Side-chain swaps in an antibody Fv against a Rieske iron-sulfur subunit

The target is the Rieske iron-sulfur subunit of the cytochrome bc1 complex from Actinomycetes.

Target sequence: MTTTRRQVMAVAAAGAAVPLAACGGSTEQVDSSQPVRIPVADVPEGGGLVMDGVVVTQPSAGEYKAFDARCPHQGCTVSEVTTRAIICPCHGSEFDPQSGDMTQGPATEGLDERTVTVEDDDVVVSRE

Starting Fv, numbered sequentially along each chain: VH: QVQLQESGPGLVKPSETLSLTCTVSGGSLSNSEWSWIRQPPGKGLEWIGYIHSNGITRYNPSLKSRVTISVDTAKNQFSLNLNSVTAADTAVYYCARFNREWDDDTGRLYENAVWGQGTPVTVSS VL: DIVMTQSPLSLPVTPGEPASMSCRSSQSLLLSNGNNKLDWYLQKPGQSPQLLIYLGSNRASGVSDRFSGSGSGTNFTLKISRVEAEDVGVYYCMQTYSDAYTFGPGTKVDIK

Computed backbone of the complex, before any changes:
């Protein structure tokens, strides 16, 4: 059985008459040791973007910050960035877009910071 | 049972600094937005800004160049400084605690607010 | 800045009857998690503001079930099912969606 586990097509393959085989099963092959690259144009000023386990914010023009997207409360992935906060959708924890510090529980800690640089037209985020 | 009380001068001369203090009783300066709001005579409410218990400050953009909000944990107080005042800064000034907390027992997010009584400040020669 | 408007600015009411007022924002206050960052306050004559409704529709602790909030995004409504004399005052909506909080201009509720 497989290395593949996908979220997308698996259910259709319930016609998994091939049983098995088949299906989709999706395994996501993201090389987690590689930096995450996000086009600068995709990170709005006063907002942010969640991608590949990181959240990237641009709290002021040309200033980028990055954090682990996993909420420390129960491991939900943060989903939205406003001028005020990085938002966890599960229980309403909020974090400062500049520092990653917790501003609203139930989380009791902030998001882990990640190193971010701008190279060419990309924001490049380390995973450590 | 947290209570807030504003204190400071009721009269300030133009061009000087307005300094107000909010004393917190019945609780500590804990995980909240410790806020200042004002209301000119006969007018609506205007948010000035806050200092969060973690030190993060946010200010009304129209006042940002003149405002500082700070905390004194030893005295259980937080303060407002507003520089270079004019007659337009005449108002009742309120301190407030804006609190948003998760309740494990109910599994819900609750919001609440506690306000001081307000202190009138007149800016006049 | 998010501009908040309220209507009507003056609302004469008769005790025992329902009352309704609206609040509009220049931008959506709805987060992707379904929360609207809109609160309602009442300031009774000579008093500090008190929280009535938070996150668009939740009553604050101790607030009568005669008060209800509804709406989403840019349009919000506060209703009083049966007005009482103690409901006189100015009702403000406030957004906490952005990093610069703003109030509406208020709806002044008076007995006819």

All structures and outcomes here are computed, so every statement about binding is a prediction rather than a measurement.

The first trial combines heavy N54→F and light S98→Y. Heavy N54 hydrogen-bonds to the backbone of target M102, while light S98 only grazes target T83 and R84. Predicted binding is much weaker, and the starting Fv remains the working design. Neither aromatic ring makes substantial contact. Phenylalanine cannot replace the amide's hydrogen bond, a plausible cost, although the swaps are not tested separately.

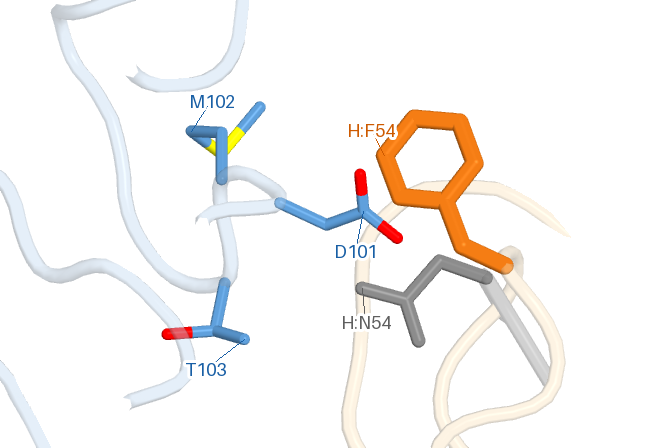
Heavy N54→F beside target D101, M102 and T103, with the old side chain gray, the new one orange and the target blue. The close-ups each come from a single predicted structure, whose polar contacts are dashed; only those that persist from model to model count as bonds in the text.

The second trial makes light L31→I and light D99→T. Light L31 rests against target I87; light D99 packs on target T83 and R84 and forms a backbone hydrogen bond with T83. Predicted binding is essentially unchanged, and neither swap is kept. Isoleucine preserves the hydrophobic contact, while threonine retains only the packing on R84. Both swaps may be harmless here, or their effects may cancel.

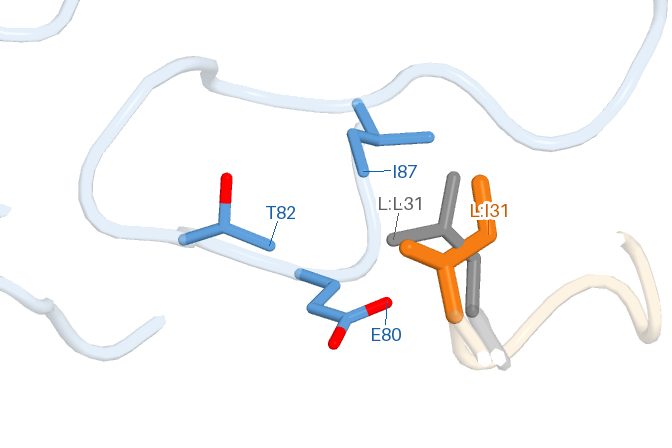
Light L31→I with target E80, T82 and I87.

The third trial, light K37→F, replaces a lysine that forms a salt bridge with target E94 but lies near the positive target R84. The variant is expected to be a stronger binder and becomes the working design. The ring packs on R84, and light Y97 gains a backbone hydrogen bond to that arginine, although heavy E33 loses its salt bridge there. Removing charge repulsion and adding packing probably outweigh the lost ion pairs.

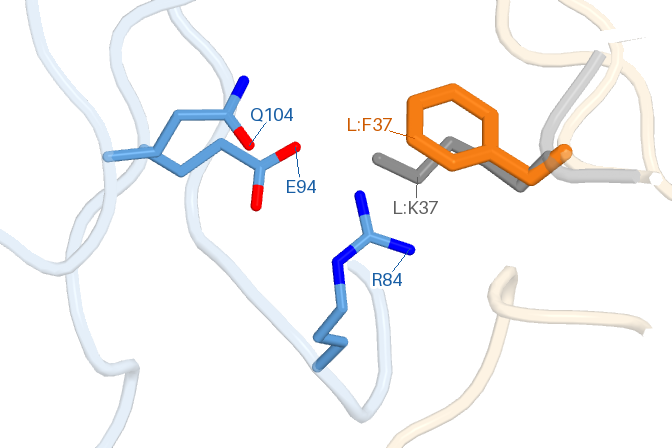
Light K37→F with target R84, E94 and Q104.

The fourth trial pairs heavy R58→L with light S32→G. Heavy R58 forms a salt bridge with target D96 and a hydrogen bond to the backbone of target R84, while light S32 hydrogen-bonds to target E80. The calculation strongly disfavors the pair, which is dropped. No reliable pose emerges. Both new residues lack polar side chains, so either loss could be responsible.

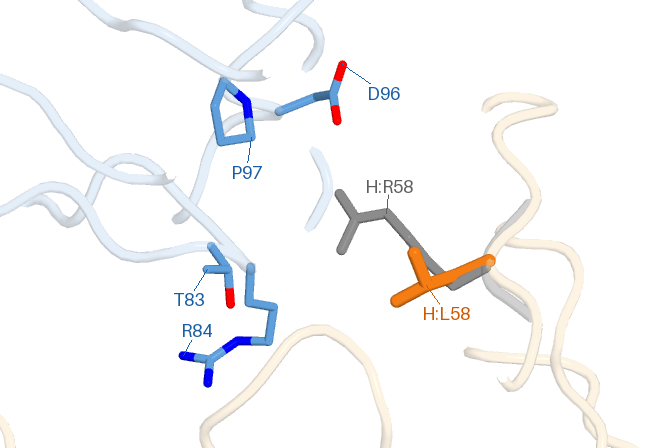
Heavy R58→L, laid onto the earlier design's pose, with target T83, R84, D96 and P97.

In the fifth trial, heavy N31→D alters a residue at the fringe of target M102, and heavy I56→V shortens one that packs on target D96. Predicted binding is far weaker, so both are discarded. Valine still reaches D96 and also touches target T103, so the contacts do not explain the drop. An added negative charge may be unwelcome near target D96 and D101.

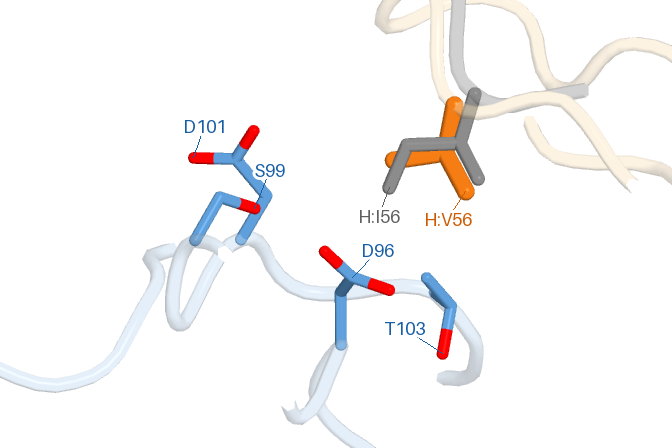
Heavy I56→V with target D96, S99, D101 and T103.

The sixth trial joins heavy R100→M to light D99→T. Heavy R100 packs against and hydrogen-bonds to target Q104, despite lying near target R84; light D99 holds target T83 through packing and a backbone hydrogen bond. The result is expected to be a much weaker binder and is set aside. Its placement on the target is uncertain. Methionine would relieve repulsion but forfeit the bond to Q104, and the threonine may share the blame.

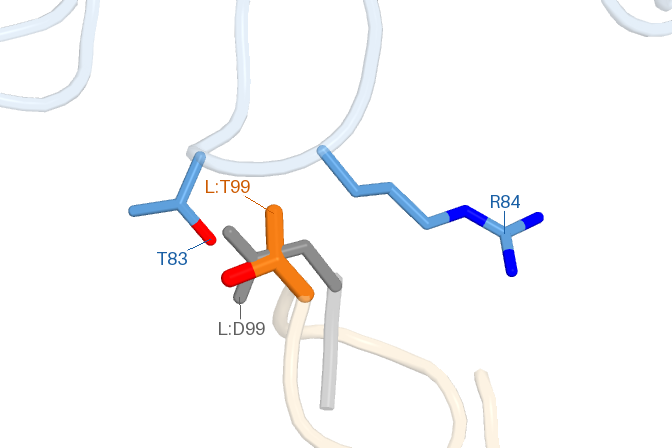
Light D99→T with target T83 and R84.

The seventh trial makes heavy H52→I and light L31→I. Heavy H52 packs on target T103 and hydrogen-bonds to its backbone, and light L31 contacts target I87. The calculation favors this variant, and both swaps enter the working design. Heavy I52 only brushes T103, whereas light I31 now packs on target E80 as well as I87. The branched side chain may fit that surface better, but neither swap can be credited alone.

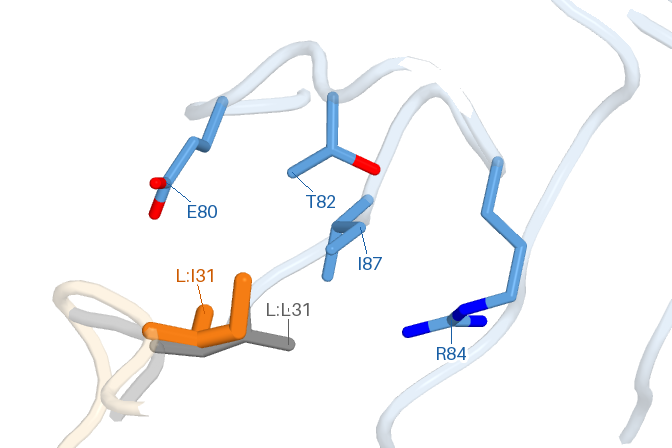
Light L31→I with target E80, T82, R84 and I87.

The eighth trial combines light S98→G, at the edge of target T83 and R84, with light Y101→T, which removes a ring packed on R84. Predicted binding is much weaker, and the pair is rejected. Glycine stays peripheral and threonine hydrogen-bonds to R84. Salt bridges form from heavy E33 to target R84 and from heavy R100 to target E94, but light F37 loses its packing on R84. The new polar contacts apparently cannot replace aromatic cover of the arginine, though glycine's flexibility may also matter.

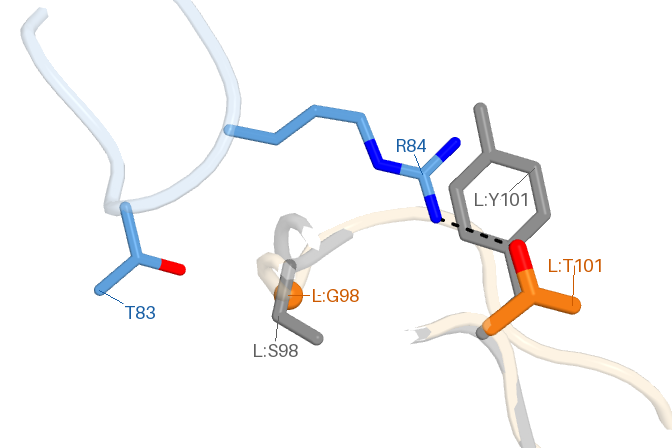
Light S98→G and light Y101→T with target T83 and R84, the old binder laid onto the new pose.

The ninth trial makes heavy S53→H, where serine has no consistent target contact, and heavy L109→Q, where leucine lies against target G92. Predicted binding is stronger, and the working design takes both swaps. Histidine grazes target M102, and glutamine keeps the G92 contact. Light F37 shifts from target R84 to I87, and the light S32 side-chain hydrogen bond moves from target E80 to S79. The gain may reflect this resettling, since neither new side chain adds much directly.

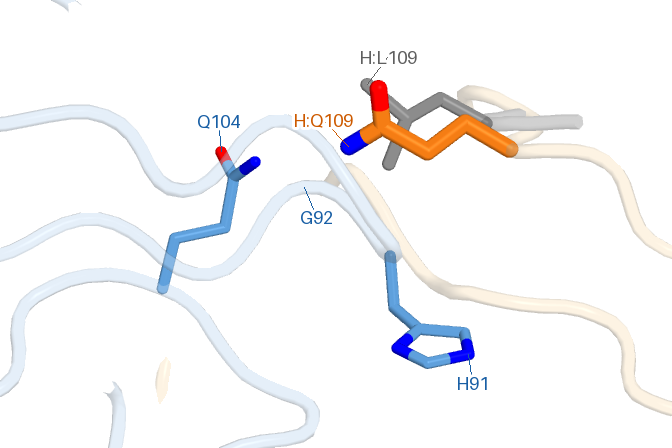
Heavy L109→Q with target H91, G92 and Q104.

The tenth trial is light N33→R, at a residue that packs on target P89. The variant is expected to be a weaker binder and is not kept. Arginine maintains the packing and adds a hydrogen bond to the P89 backbone, so the contacts offer no clear explanation. Confining a long, charged side chain may cost more than that bond returns.

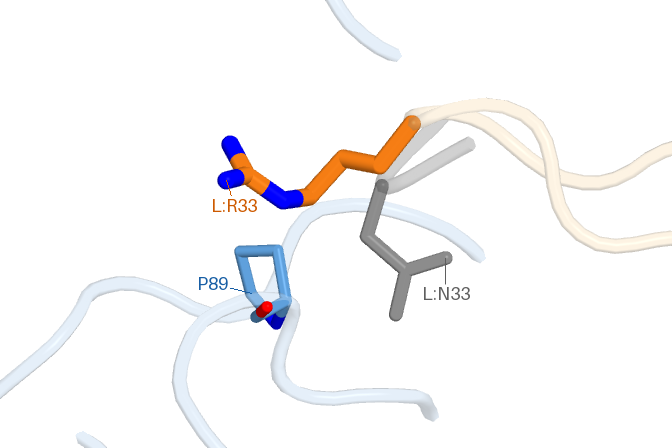
Light N33→R with target P89.

In the eleventh trial, heavy I52→R replaces an isoleucine that by now packs on target T103. The calculation disfavors it, and isoleucine stays. Arginine packs on T103 and restores the backbone hydrogen bond that histidine once made, while heavy N31 trades its packing on target M102 for a bond to the T103 backbone. Across these residues, a compact nonpolar side chain seems more useful than a hydrogen-bond donor.

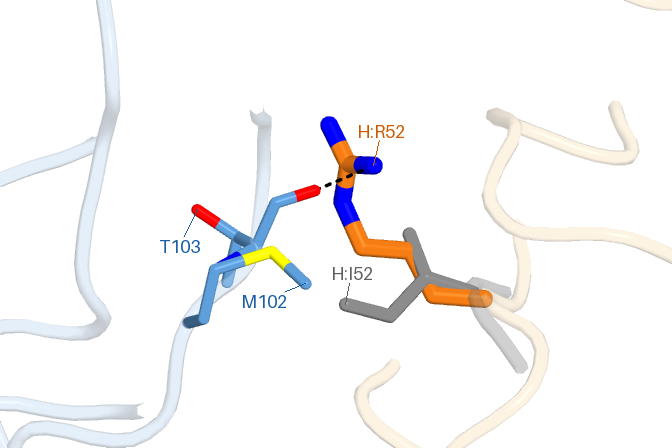
Heavy I52→R with target M102 and T103.

The twelfth trial introduces light L30→E and light N33→D. Light L30 has only marginal contact with target E80, and light N33 sits against target P89. Predicted binding is far weaker, and neither swap is retained. The model finds no dependable pose. Adding negative charges to a loop that faces E80 plausibly causes repulsion.

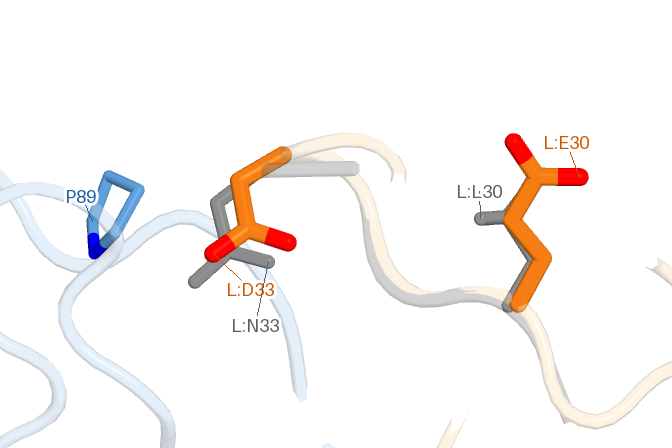
Light N33→D and light L30→E, laid onto the earlier design's pose, with target P89.

The thirteenth trial tests light D99→T alone. The aspartate now packs on target T83 and R84 and hydrogen-bonds to T83 through both backbone and side chain. This swap is strongly disfavored by the calculation and is dropped. Threonine still hydrogen-bonds to T83 but loses the packing, and heavy R100 loses its bond to target Q104. Aspartate's fit and its charge near R84 probably help, although the neutral second trial suggests that this depends on the surrounding design.

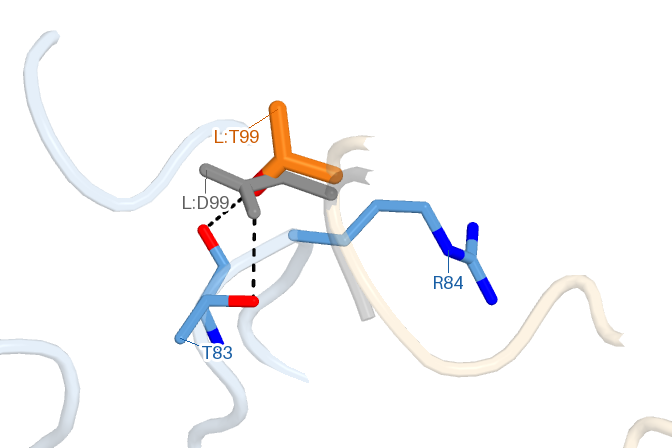
Light D99→T with target T83 and R84.

The fourteenth trial, light Y101→M, exchanges the ring lying on target R84 for a flexible chain. The variant is expected to be a much weaker binder, so tyrosine remains. Methionine scarcely reaches R84, the heavy R100 bond to target Q104 disappears, and the salt bridges of the eighth trial return. With methionine as with threonine, the likely deficit is a flat aromatic face against the arginine.

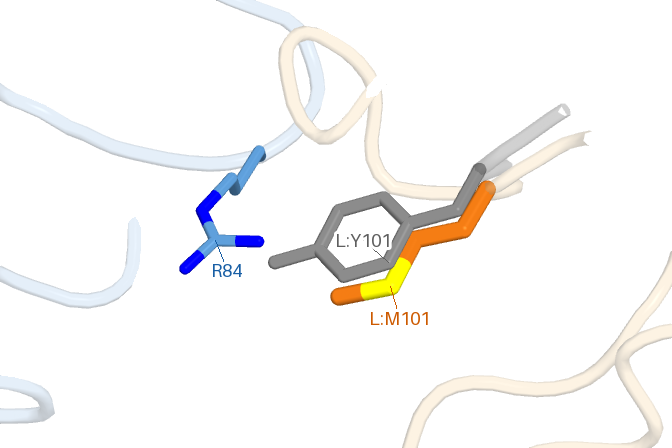
Light Y101→M with target R84.

The fifteenth trial couples light N33→D with light Y97→F, changing residues that pack on target P89 and T82, respectively. Predicted binding is much weaker, and the working design stands. No trustworthy pose is obtained. The aspartate is suspect because it also appears in the twelfth trial, but it is never tested alone, and the missing tyrosine hydroxyl could matter.

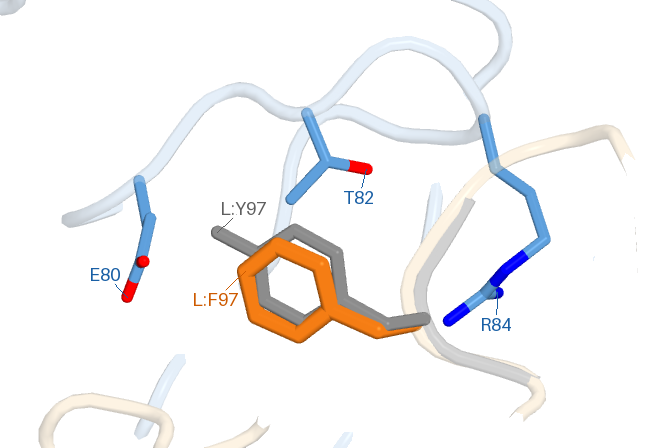
Light Y97→F, laid onto the earlier design's pose, with target E80, T82 and R84.

The sixteenth trial makes heavy N31→R and heavy Q109→G. Heavy N31 packs on target M102, and heavy Q109 on target G92. The calculation disfavors the combination, which is not carried forward. Arginine keeps M102 and extends to target T108, but glycine makes no lasting contact. Losing the G92 contact and loosening the heavy-chain loop may outweigh the arginine's added reach.

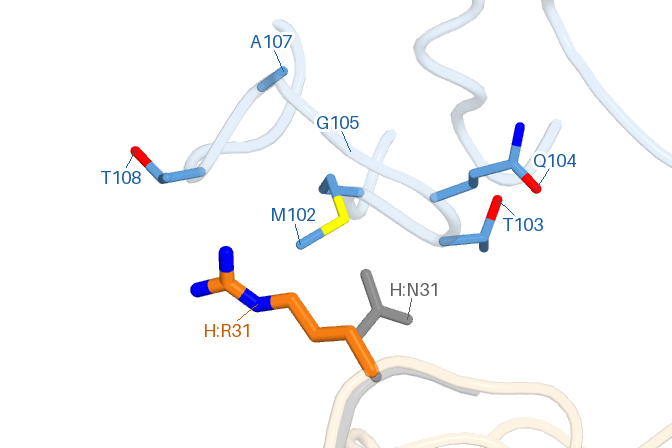
Heavy N31→R with target M102, T103, Q104, G105, A107 and T108.

The seventeenth trial restores starting residues through heavy Q109→L and light F37→K. The glutamine lies on target G92 and the phenylalanine on target I87. Predicted binding is weaker, and both reversions are rejected. Leucine only skims target H91, G92 and Q104. Lysine regains its salt bridge with target E94 but again crowds the charge of target R84, and light Y101 loses its packing there. This agrees with the third trial, though leucine may contribute.

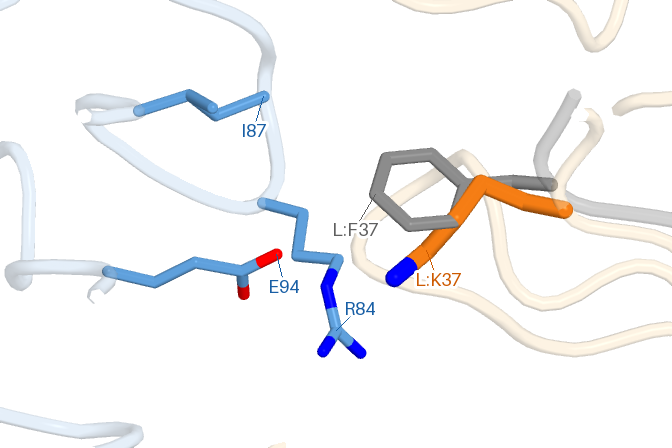
Light F37→K with target R84, I87 and E94.

The best design is therefore the one from the ninth trial, carrying heavy H52→I, S53→H and L109→Q with light L31→I and K37→F. Its modeled interface is confident, and its predicted binding is much stronger than that of the starting Fv.

Final Fv: VH: QVQLQESGPGLVKPSETLSLTCTVSGGSLSNSEWSWIRQPPGKGLEWIGYIIHNGITRYNPSLKSRVTISVDTAKNQFSLNLNSVTAADTAVYYCARFNREWDDDTGRQYENAVWGQGTPVTVSS VL: DIVMTQSPLSLPVTPGEPASMSCRSSQSLLISNGNNFLDWYLQKPGQSPQLLIYLGSNRASGVSDRFSGSGSGTNFTLKISRVEAEDVGVYYCMQTYSDAYTFGPGTKVDIK

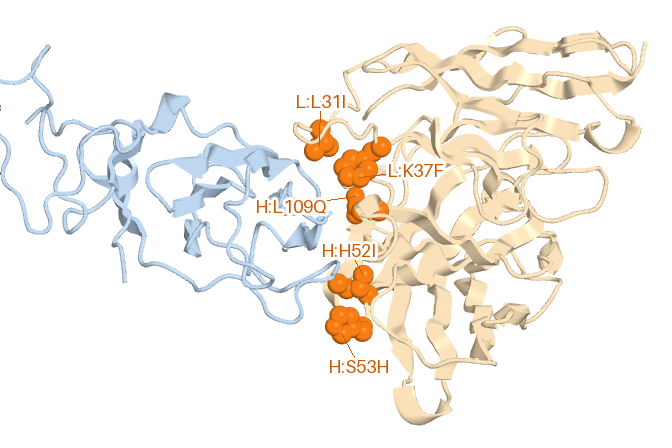
The final complex, with the target pale blue, the binder pale orange and the side chains that differ from the start as orange spheres.

The predictions favor a binder organized around target T83 and R84. The clearest preferences, each from a single swap, are tyrosine at light 101 to cover R84, aspartate at light 99 against T83 and R84, and phenylalanine rather than lysine at light 37, near R84 and I87. Single swaps also favor smaller, uncharged residues over arginine at heavy 52, where isoleucine meets target T103, and at light 33, where asparagine meets target P89.

Paired swaps give less certain support to heavy R58 at target D96, heavy R100 at target Q104, heavy N54 at the target M102 backbone, heavy Q109 at target G92, light I31 at target I87, and light S32 at target S79 and E80. Heavy W102 packs on target H91 and P106 but is never varied.

The calculations argue against placing lysine beside target R84, removing the aromatic cover from that arginine and, more tentatively, adding acidic residues near target E80, P89 or M102. Extra salt bridges and hydrogen bonds repeatedly appear in disfavored variants, so the predictions favor preserving close packing over adding polar contacts at its expense.